# Substitutions in a minibinder against a Thermosporothrix HD hydrolase

The target is a putative hydrolase of the HD superfamily from Thermosporothrix.

Target sequence: MADIERLHNIIGFLETIDQFKTRYRAAYLTNSDRHENDAEHTWHMAMFALLLHQELSTPVDLEHTLKLILTHDLVEIYAGDTFAHDAEGHRDKQAREEAAAHTLFSRVPEDIGEELYQWWREFEEGQTPEAQFARAMDRLQAFAQNIFARGRLWQERQVSETTSRAYNEPVMQFDPAIASAYELLYRRARAERLWPEIE

Starting binder sequence: HDDLEDFTPEERAEIEEILQAIKKGLDSGSSEAVQALGEVVIDEDNDPNAQKKMGVVLKGLSPEQLEKLKYFMDALRDQ

Predicted structure:
Amino acid sequence: MADIERLHNIIGFLETIDQFKTRYRAAYLTNSDRHENDAEHTWHMAMFALLLHQELSTPVDLEHTLKLILTHDLVEIYAGDTFAHDAEGHRDKQAREEAAAHTLFSRVPEDIGEELYQWWREFEEGQTPEAQFARAMDRLQAFAQNIFARGRLWQERQVSETTSRAYNEPVMQFDPAIASAYELLYRRARAERLWPEIE
Amino acid sequence: HDDLEDFTPEERAEIEEILQAIKKGLDSGSSEAVQALGEVVIDEDNDPNAQKKMGVVLKGLSPEQLEKLKYFMDALRDQ
């Protein structure tokens, strides 16, 4: 009987991923000097998916989509920030993230770990309708949050309109409703002059 | 070292221009650093060499410059 050992491993994993709540993003919260954390970002992505999935031309399995969303960034706990401290890490980002995924997901019982790994891989590969939708929600939530925060990040970090559009637009094109939602937000950002004028 | 051997002459010139723009932008706090990095980050999903280009650029920076660069790069990933 492995019920106690199994539960012990699951609880240990849940303690490990609590770190998600203290990993901060550059994005600001609305009307606040506080930065959004990874758990807040992921929760908001889930709300975008919950409210937008019925608008898709190609149906998705919402439960499956939410699993992709909940797991997609967990590897960042172990991968760490190699950008500022390990220049060689950027040459092998894929391999490093794979190693982090294996390390992280081996901390739960094998059946659970295999599912978490497959959901992470599915999100990263971006080929299924659920993964395409989840990846679009990742980018759309971040874009919307910057607008809700009145473009503060874009102004402070000198992110131009051209750079922002080139980064976000392609991911939205898999579905006409999602592309339209992006364009509504884009027009708002232009009307409110949220991007800096860069010379 | 041979990191540059995988690149065309045009790509090598691009890498050098990016590196110099980053150094200049970090010293002055100008938008040149964000703009140069944006081109590499935008291509990350579409350019198989994007991670290699970033790796070469980062090797040209001091630890202090890398810390300042992180400040700008975080914005590009959260935009």

All structures and outcomes described here are computed predictions, and none comes from a binding measurement.

## Binder helices 2, 3 and 4

Trial 1 puts methionine in place of Ser30, isoleucine in place of Leu69 and serine in place of Asp74 in the binder. The variant is predicted to bind worse than the start, which remains the working design. Neither can be placed reliably on the target, so contacts offer no explanation.

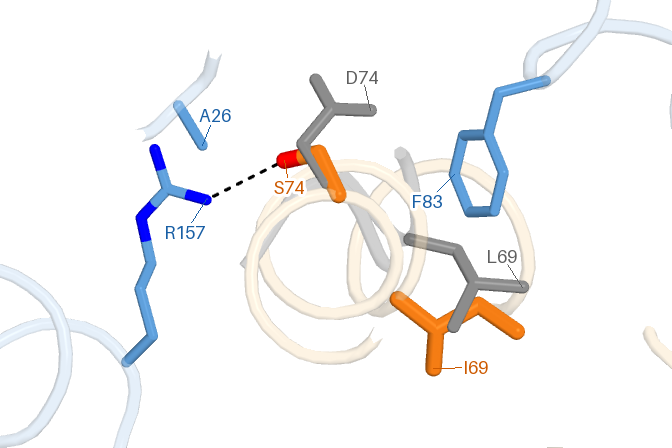
Serine in place of Asp74 and isoleucine in place of Leu69, with old side chains gray, new ones orange and target Ala26, Phe83 and Arg157 blue. Dashes in these pictures mark polar contacts in a single prediction; the description keeps to bonds found in a majority of the models.

Trial 2 introduces glutamine in place of Ser31, alanine in place of Glu44, phenylalanine in place of Met54 and glutamine in place of Leu66. The set is predicted to improve binding, and all four enter the working design. The binder now adopts a defined position, with Gln31 of helix 2 against target Ile198 and Gln66 of helix 4 against target Phe83. Its Ala44 and Phe54 make no consistent contact but could act indirectly, so no single substitution can be credited.

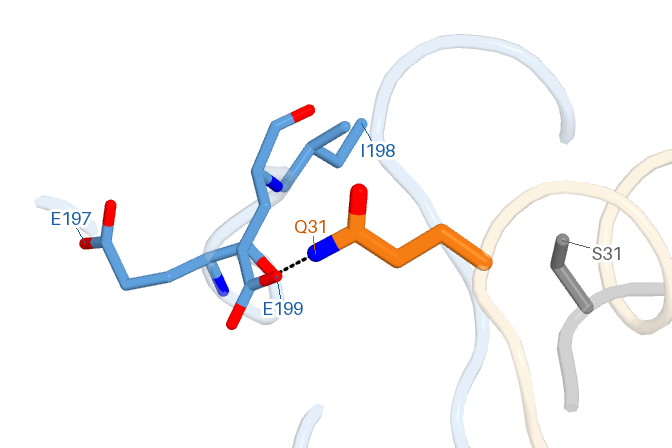
Glutamine in place of Ser31 near target Glu197, Ile198 and Glu199, with the old binder overlaid on the new pose.

Trial 3 alters helix 4, with phenylalanine in place of Leu69, leucine in place of Lys70 and tryptophan in place of Tyr71. It underperforms in silico and is dropped. In the working design, Leu69 and Lys70 lie against target Phe83, Lys70 forms a salt bridge with target Asp81, and Tyr71 rests on target Arg157 with a backbone hydrogen bond. The variant has no dependable placement, perhaps because it loses the charge pair or crowds the surface with larger rings.

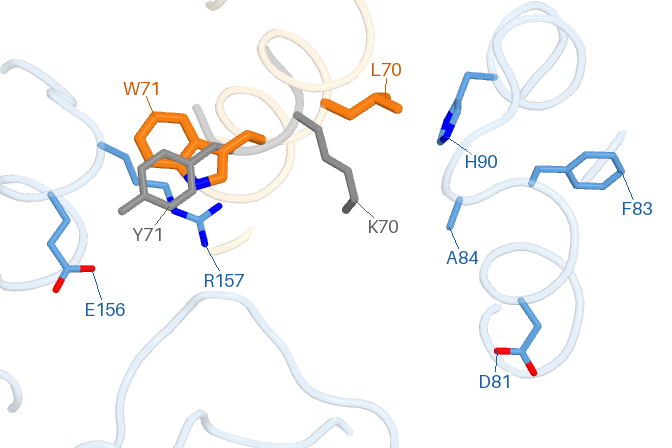
Tryptophan in place of Tyr71 and leucine in place of Lys70, with target Asp81, Phe83 and Arg157.

Trial 4 combines histidine in place of Val34, tyrosine in place of Lys52 and glutamate in place of Asp78. These are predicted to be tolerated, without gain, and are not kept. His34 meets target Gln158 more fully than valine does, and Tyr52 spreads over target Gly89, His90 and Arg91, where lysine only grazes Arg91. Glu78 keeps the hydrogen bond to the backbone of target Ala26 but lacks the salt bridge with target Arg25. Gains and losses may cancel.

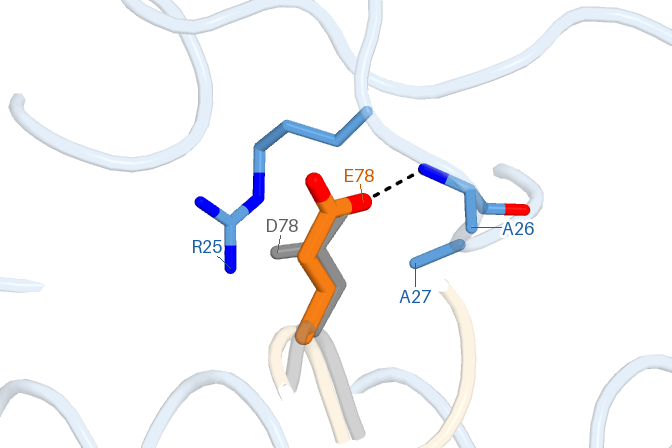
Glutamate in place of Asp78, beside target Arg25, Ala26 and Ala27.

## The target surface around Phe83 and Asp86

Trial 5, tryptophan in place of Leu58, is predicted to impair binding, so leucine stays. This helix 3 leucine sits against target Phe83, Asp86 and Ala87, whereas the tryptophan variant finds no clear binding position. The site probably lacks room for an indole ring.

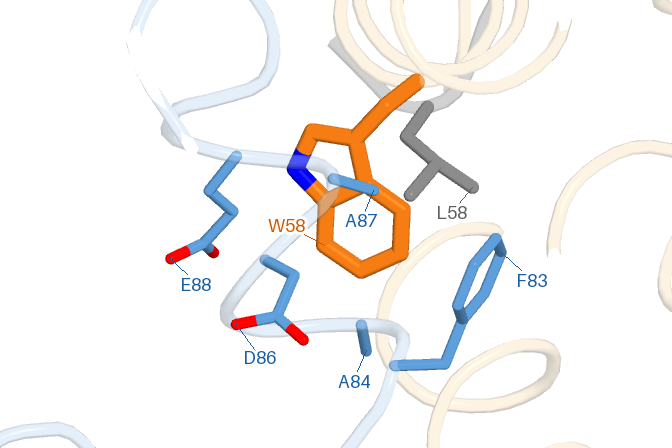
Tryptophan in place of Leu58, with target Phe83, Asp86 and Ala87.

Trial 6 has glutamate in place of Lys52, alanine in place of Lys70 and lysine in place of Arg77. The combination is expected to hurt greatly and is discarded. Binder Lys70 and Arg77 pair with target Asp81 and Asp86, respectively, and after the change the arrangement of the complex is uncertain. Less positive charge facing these acids is a plausible cause, and lysine, though still positive, cannot reproduce arginine's hydrogen-bond geometry.

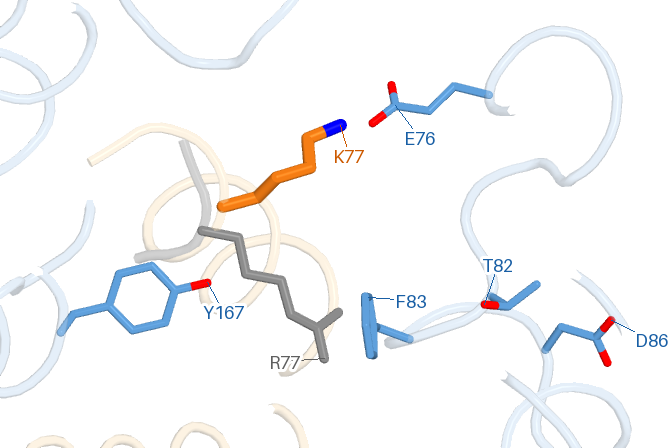
Lysine in place of Arg77, with target Thr82, Phe83 and Asp86.

## The binder's C-terminal end

Trial 7 places methionine in place of Gln31, phenylalanine in place of both Tyr71 and Asp74, and histidine in place of Leu76. Predicted binding is far worse, and the working design stands. The variant cannot be positioned with confidence. Binder Asp74 lies close to target Asp81, but any relief of that repulsion fails to rescue the set. Polar histidine may be a poor substitute for leucine against target Thr163 and Tyr167, although the side chains meeting target Ile198 and Arg157 change too.

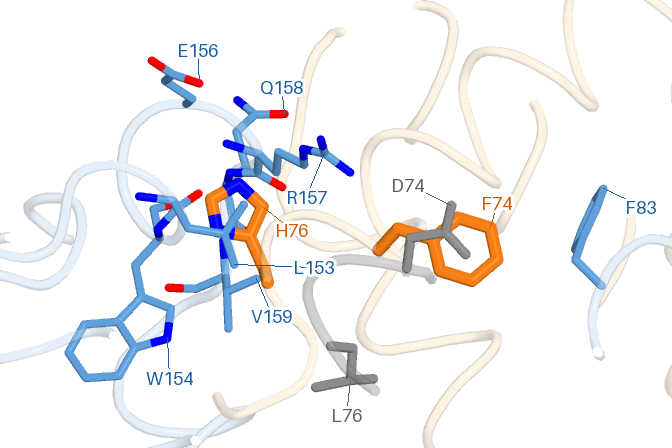
Phenylalanine in place of Asp74 and histidine in place of Leu76, overlaid on the earlier pose, with target Phe83, Trp154, Arg157 and Val159.

Trial 8 carries serine in place of Ala75, leucine in place of both Arg77 and Gln79, and glycine in place of Asp78. It is predicted to be severely damaging and is not retained. The working design's Arg77 and Asp78 form salt bridges with target Asp86 and Arg25, while its Gln79 hydrogen bonds to target Trp154, Ser164 and Asn168. Leucine and glycine offer no side-chain groups for such bonds, which may explain why no settled complex emerges.

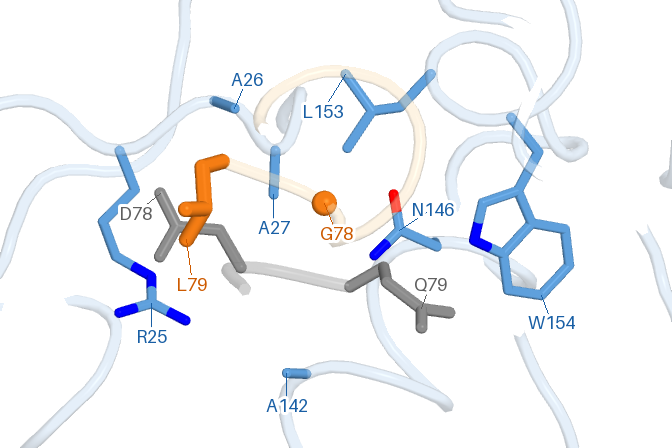
Leucine in place of Gln79 and glycine in place of Asp78, overlaid on the earlier pose, with target Arg25, Ala26 and Trp154.

Trial 9, with serine in place of Gly29, isoleucine in place of Phe72 and tyrosine in place of Leu76, underperforms badly in silico and is set aside. Binder Gly29 and Phe72 only brush the target around Gln158, while Leu76 is seated on target Thr163 and Tyr167. Tyrosine may be too large there, but any of the three could account for the variant's ill-defined position.

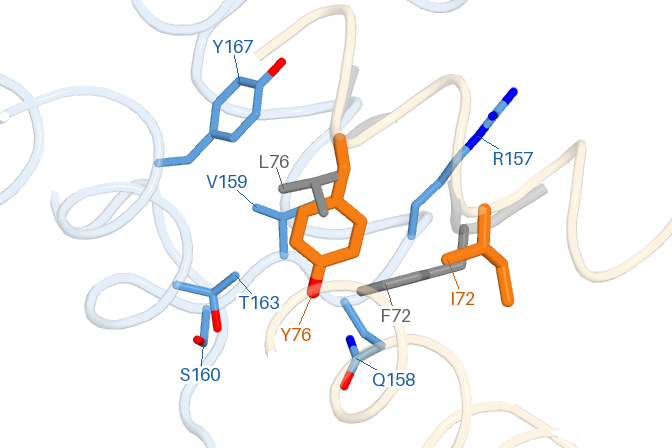
Tyrosine in place of Leu76 and isoleucine in place of Phe72, with target Arg157, Val159, Thr163 and Tyr167.

Trial 10 brings valine in place of Leu58, aspartate in place of Tyr71 and leucine in place of Gln79. This variant is predicted to bind much worse and is rejected. No reliable interface remains. Valine has less reach toward target Phe83, aspartate removes the ring beside target Arg157, and leucine lacks glutamine's hydrogen-bonding amide, so each could contribute.

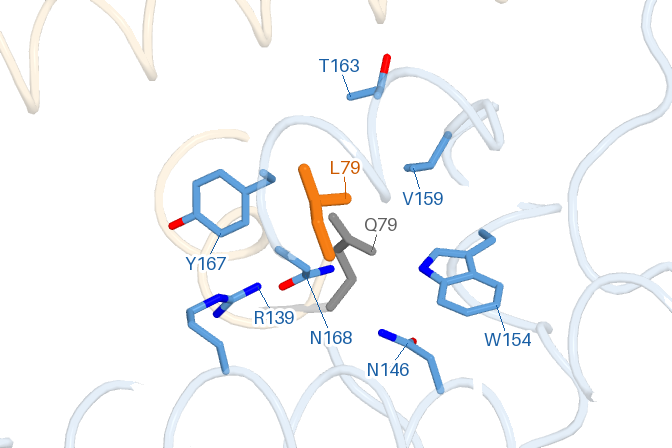
Leucine in place of Gln79, with target Trp154, Tyr167 and Asn168.

Trial 11 uses alanine in place of Val34, aspartate in place of Ala75 and asparagine in place of Gln79. Together they are predicted to impair binding sharply, and none is kept. The binder again lacks a clear placement. Its Ala75 fits against target Leu153 and Arg157, where a carboxylate could be costly to bury despite the nearby arginine. Asparagine retains an amide but may be too short to reach glutamine's partners.

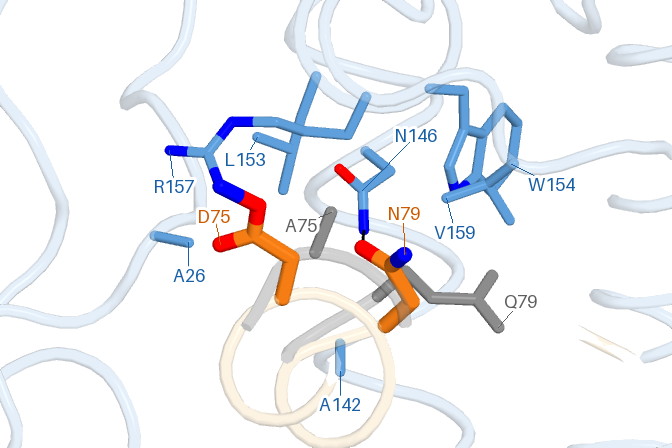
Asparagine in place of Gln79 and aspartate in place of Ala75, with target Leu153, Trp154 and Arg157.

## The target segment from Gln158 to Tyr167

Trial 12 puts threonine in place of Ser30, methionine in place of Val34 and isoleucine in place of Leu76. It outperforms the working design by a wide margin in silico, and all three are carried forward. Met34 lies against target Gln158, which valine hardly reaches. Ile76 keeps target Thr163 and Tyr167 and adds Val159, while Thr30 has no persistent partner. Elsewhere, binder Gly29 gains a backbone hydrogen bond to target Gln158 and binder Ile42 meets target Thr163, although binder Gln79 loses its packing against target Trp154 and its bond to Asn168. A closer nonpolar fit may underlie the gain, but the individual contributions are unresolved.

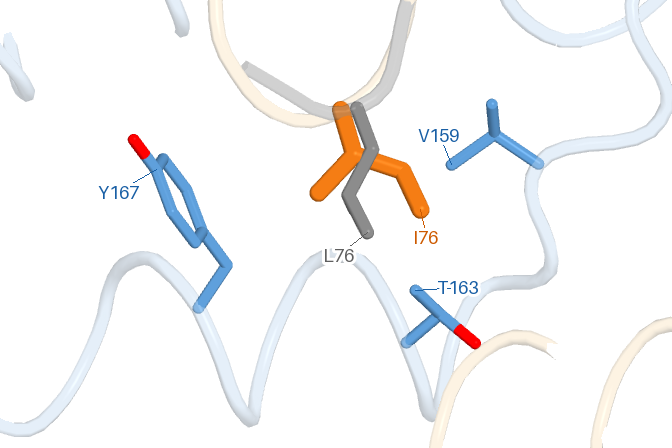
Isoleucine in place of Leu76, with target Val159, Thr163 and Tyr167.

Trial 13, aspartate in place of Gln35, is predicted to be advantageous and joins the working design. This helix 2 residue stays against target Thr162, but its hydrogen bond moves from Thr162 to target Ser160. Binder Thr30 and Met34 also gain contact with target Glu199 and Ile198, respectively. A short carboxylate is a good hydrogen-bond acceptor and may let this end of the helix sit more snugly.

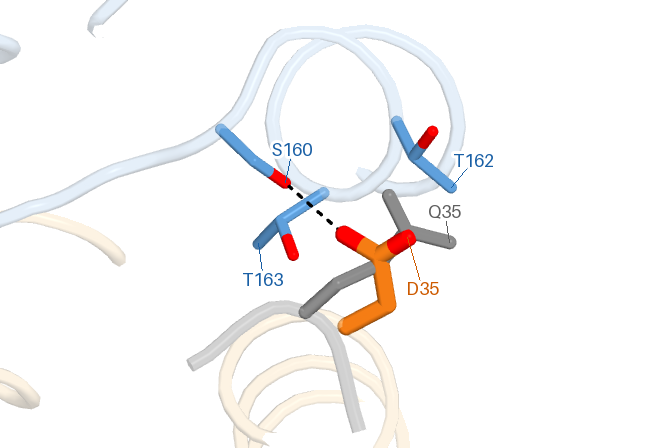
Aspartate in place of Gln35, with target Ser160, Thr162 and Thr163.

## The target-facing sides of helices 3 and 4

Trial 14 introduces alanine in place of Gly55. Predicted binding is essentially unchanged, and glycine stays. Glycine skims target Asp86, Ala87 and Gly89, and alanine only Asp86, so the methyl group appears to add little. Farther away, binder Asp78 loses contacts with target Arg25 and Ala26, while binder Ile76 picks up target Val159, a contact that comes and goes between models.

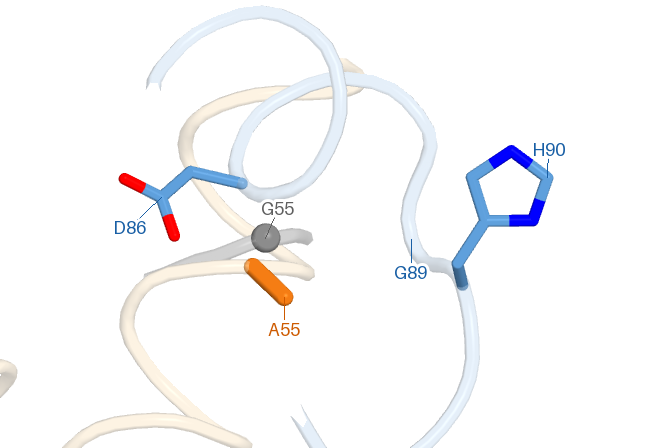
Alanine in place of Gly55, with target Asp86, Gly89 and His90.

Trial 15 combines lysine in place of Asp43, leucine in place of Gln66 and glycine in place of Ala75. The set is predicted to be tolerated but no better, leaving the working design as it is. Binder position 43 has no stable target contact either way, and leucine meets target Phe83 as glutamine does. Gly75 loosens the contact with target Leu153 and Arg157. Binder Arg77 loses its salt bridge with target Asp86, possibly offset by a new backbone hydrogen bond from binder Asp78 to target Asn146.

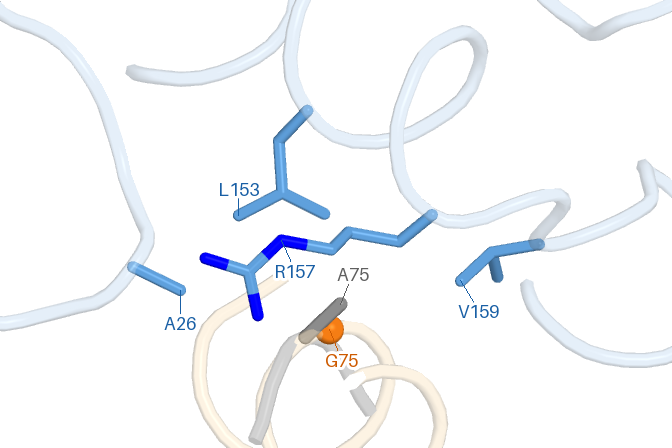
Glycine in place of Ala75, with target Leu153, Arg157 and Val159.

Trial 16, tyrosine in place of Asp78, is expected to hurt severely and is not adopted. Aspartate nestles against target Arg25 and Ala26 and makes hydrogen bonds involving the backbone with both. With tyrosine, the binder has no well-defined position, suggesting that this target loop cannot accommodate a bulky ring where a compact acid sits.

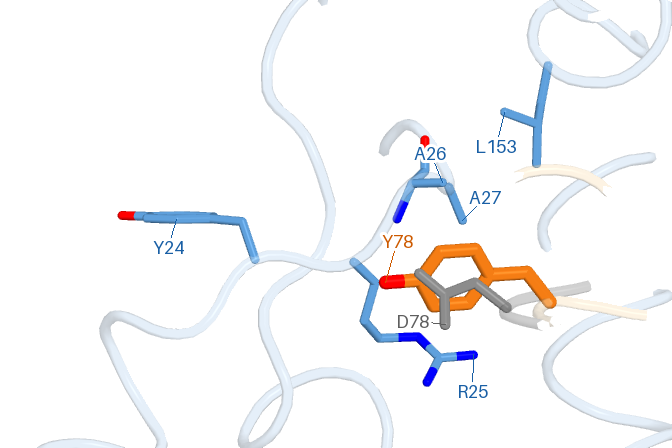
Tyrosine in place of Asp78, overlaid on the earlier pose, with target Tyr24, Arg25 and Ala26.

Trial 17 puts methionine in place of Phe72. The variant is predicted to bind far worse, and phenylalanine is retained. The ring rests on target Val159, whereas methionine makes no lasting target contact, and binder Thr30 also parts from target Glu199. Hydrophobicity alone seems insufficient here, and the ring's rigid, flat shape probably matters.

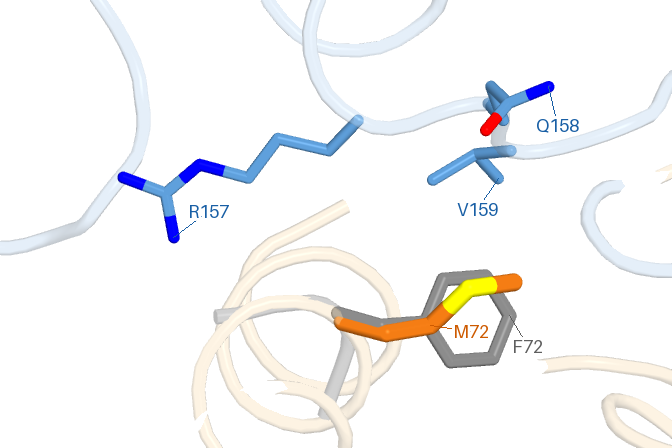
Methionine in place of Phe72, with target Arg157, Gln158 and Val159.

## The whole interface

The best design is the one from trial 13, which carries the substitutions of trials 2, 12 and 13. It is predicted to bind far better than the start, with a confidently modelled interface.

Final binder sequence: HDDLEDFTPEERAEIEEILQAIKKGLDSGTQEAMDALGEVVIDADNDPNAQKKFGVVLKGLSPEQQEKLKYFMDAIRDQ

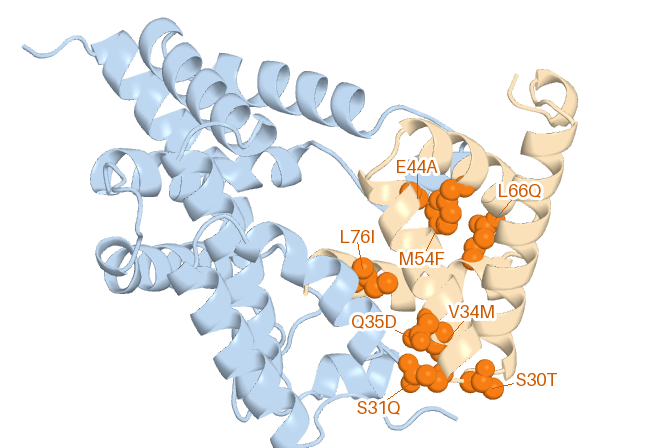
The final complex, with the target pale blue, the binder pale orange and side chains that differ from the start as orange spheres.

The predictions favor an interface carried by binder helix 4, supported by helices 2 and 3. Single substitutions give the clearest preferences: phenylalanine over methionine at binder position 72 against target Val159, leucine over tryptophan at 58 against target Phe83, aspartate over glutamine at 35 near target Ser160, and aspartate over tyrosine at 78 beside target Arg25 and Ala26.

Grouped substitutions give less certain guidance. They favor isoleucine at binder position 76 against target Thr163 and Tyr167, methionine at 34 against target Gln158, and glutamine at 31 against target Ile198. They also support keeping Lys70 and Arg77 opposite target Asp81 and Asp86, Gln79 for hydrogen bonding to target Trp154, and a small residue at 75. Binder position 66 appears to accept glutamine or leucine, and 78 either acid.

The predictions disfavor large rings at binder positions 58 and 78 and loss of the ring at 72. More tentatively, they argue against a ring at 76, an acid at 75, and removal of the charged and hydrogen-bonding side chains at 70, 77 and 79.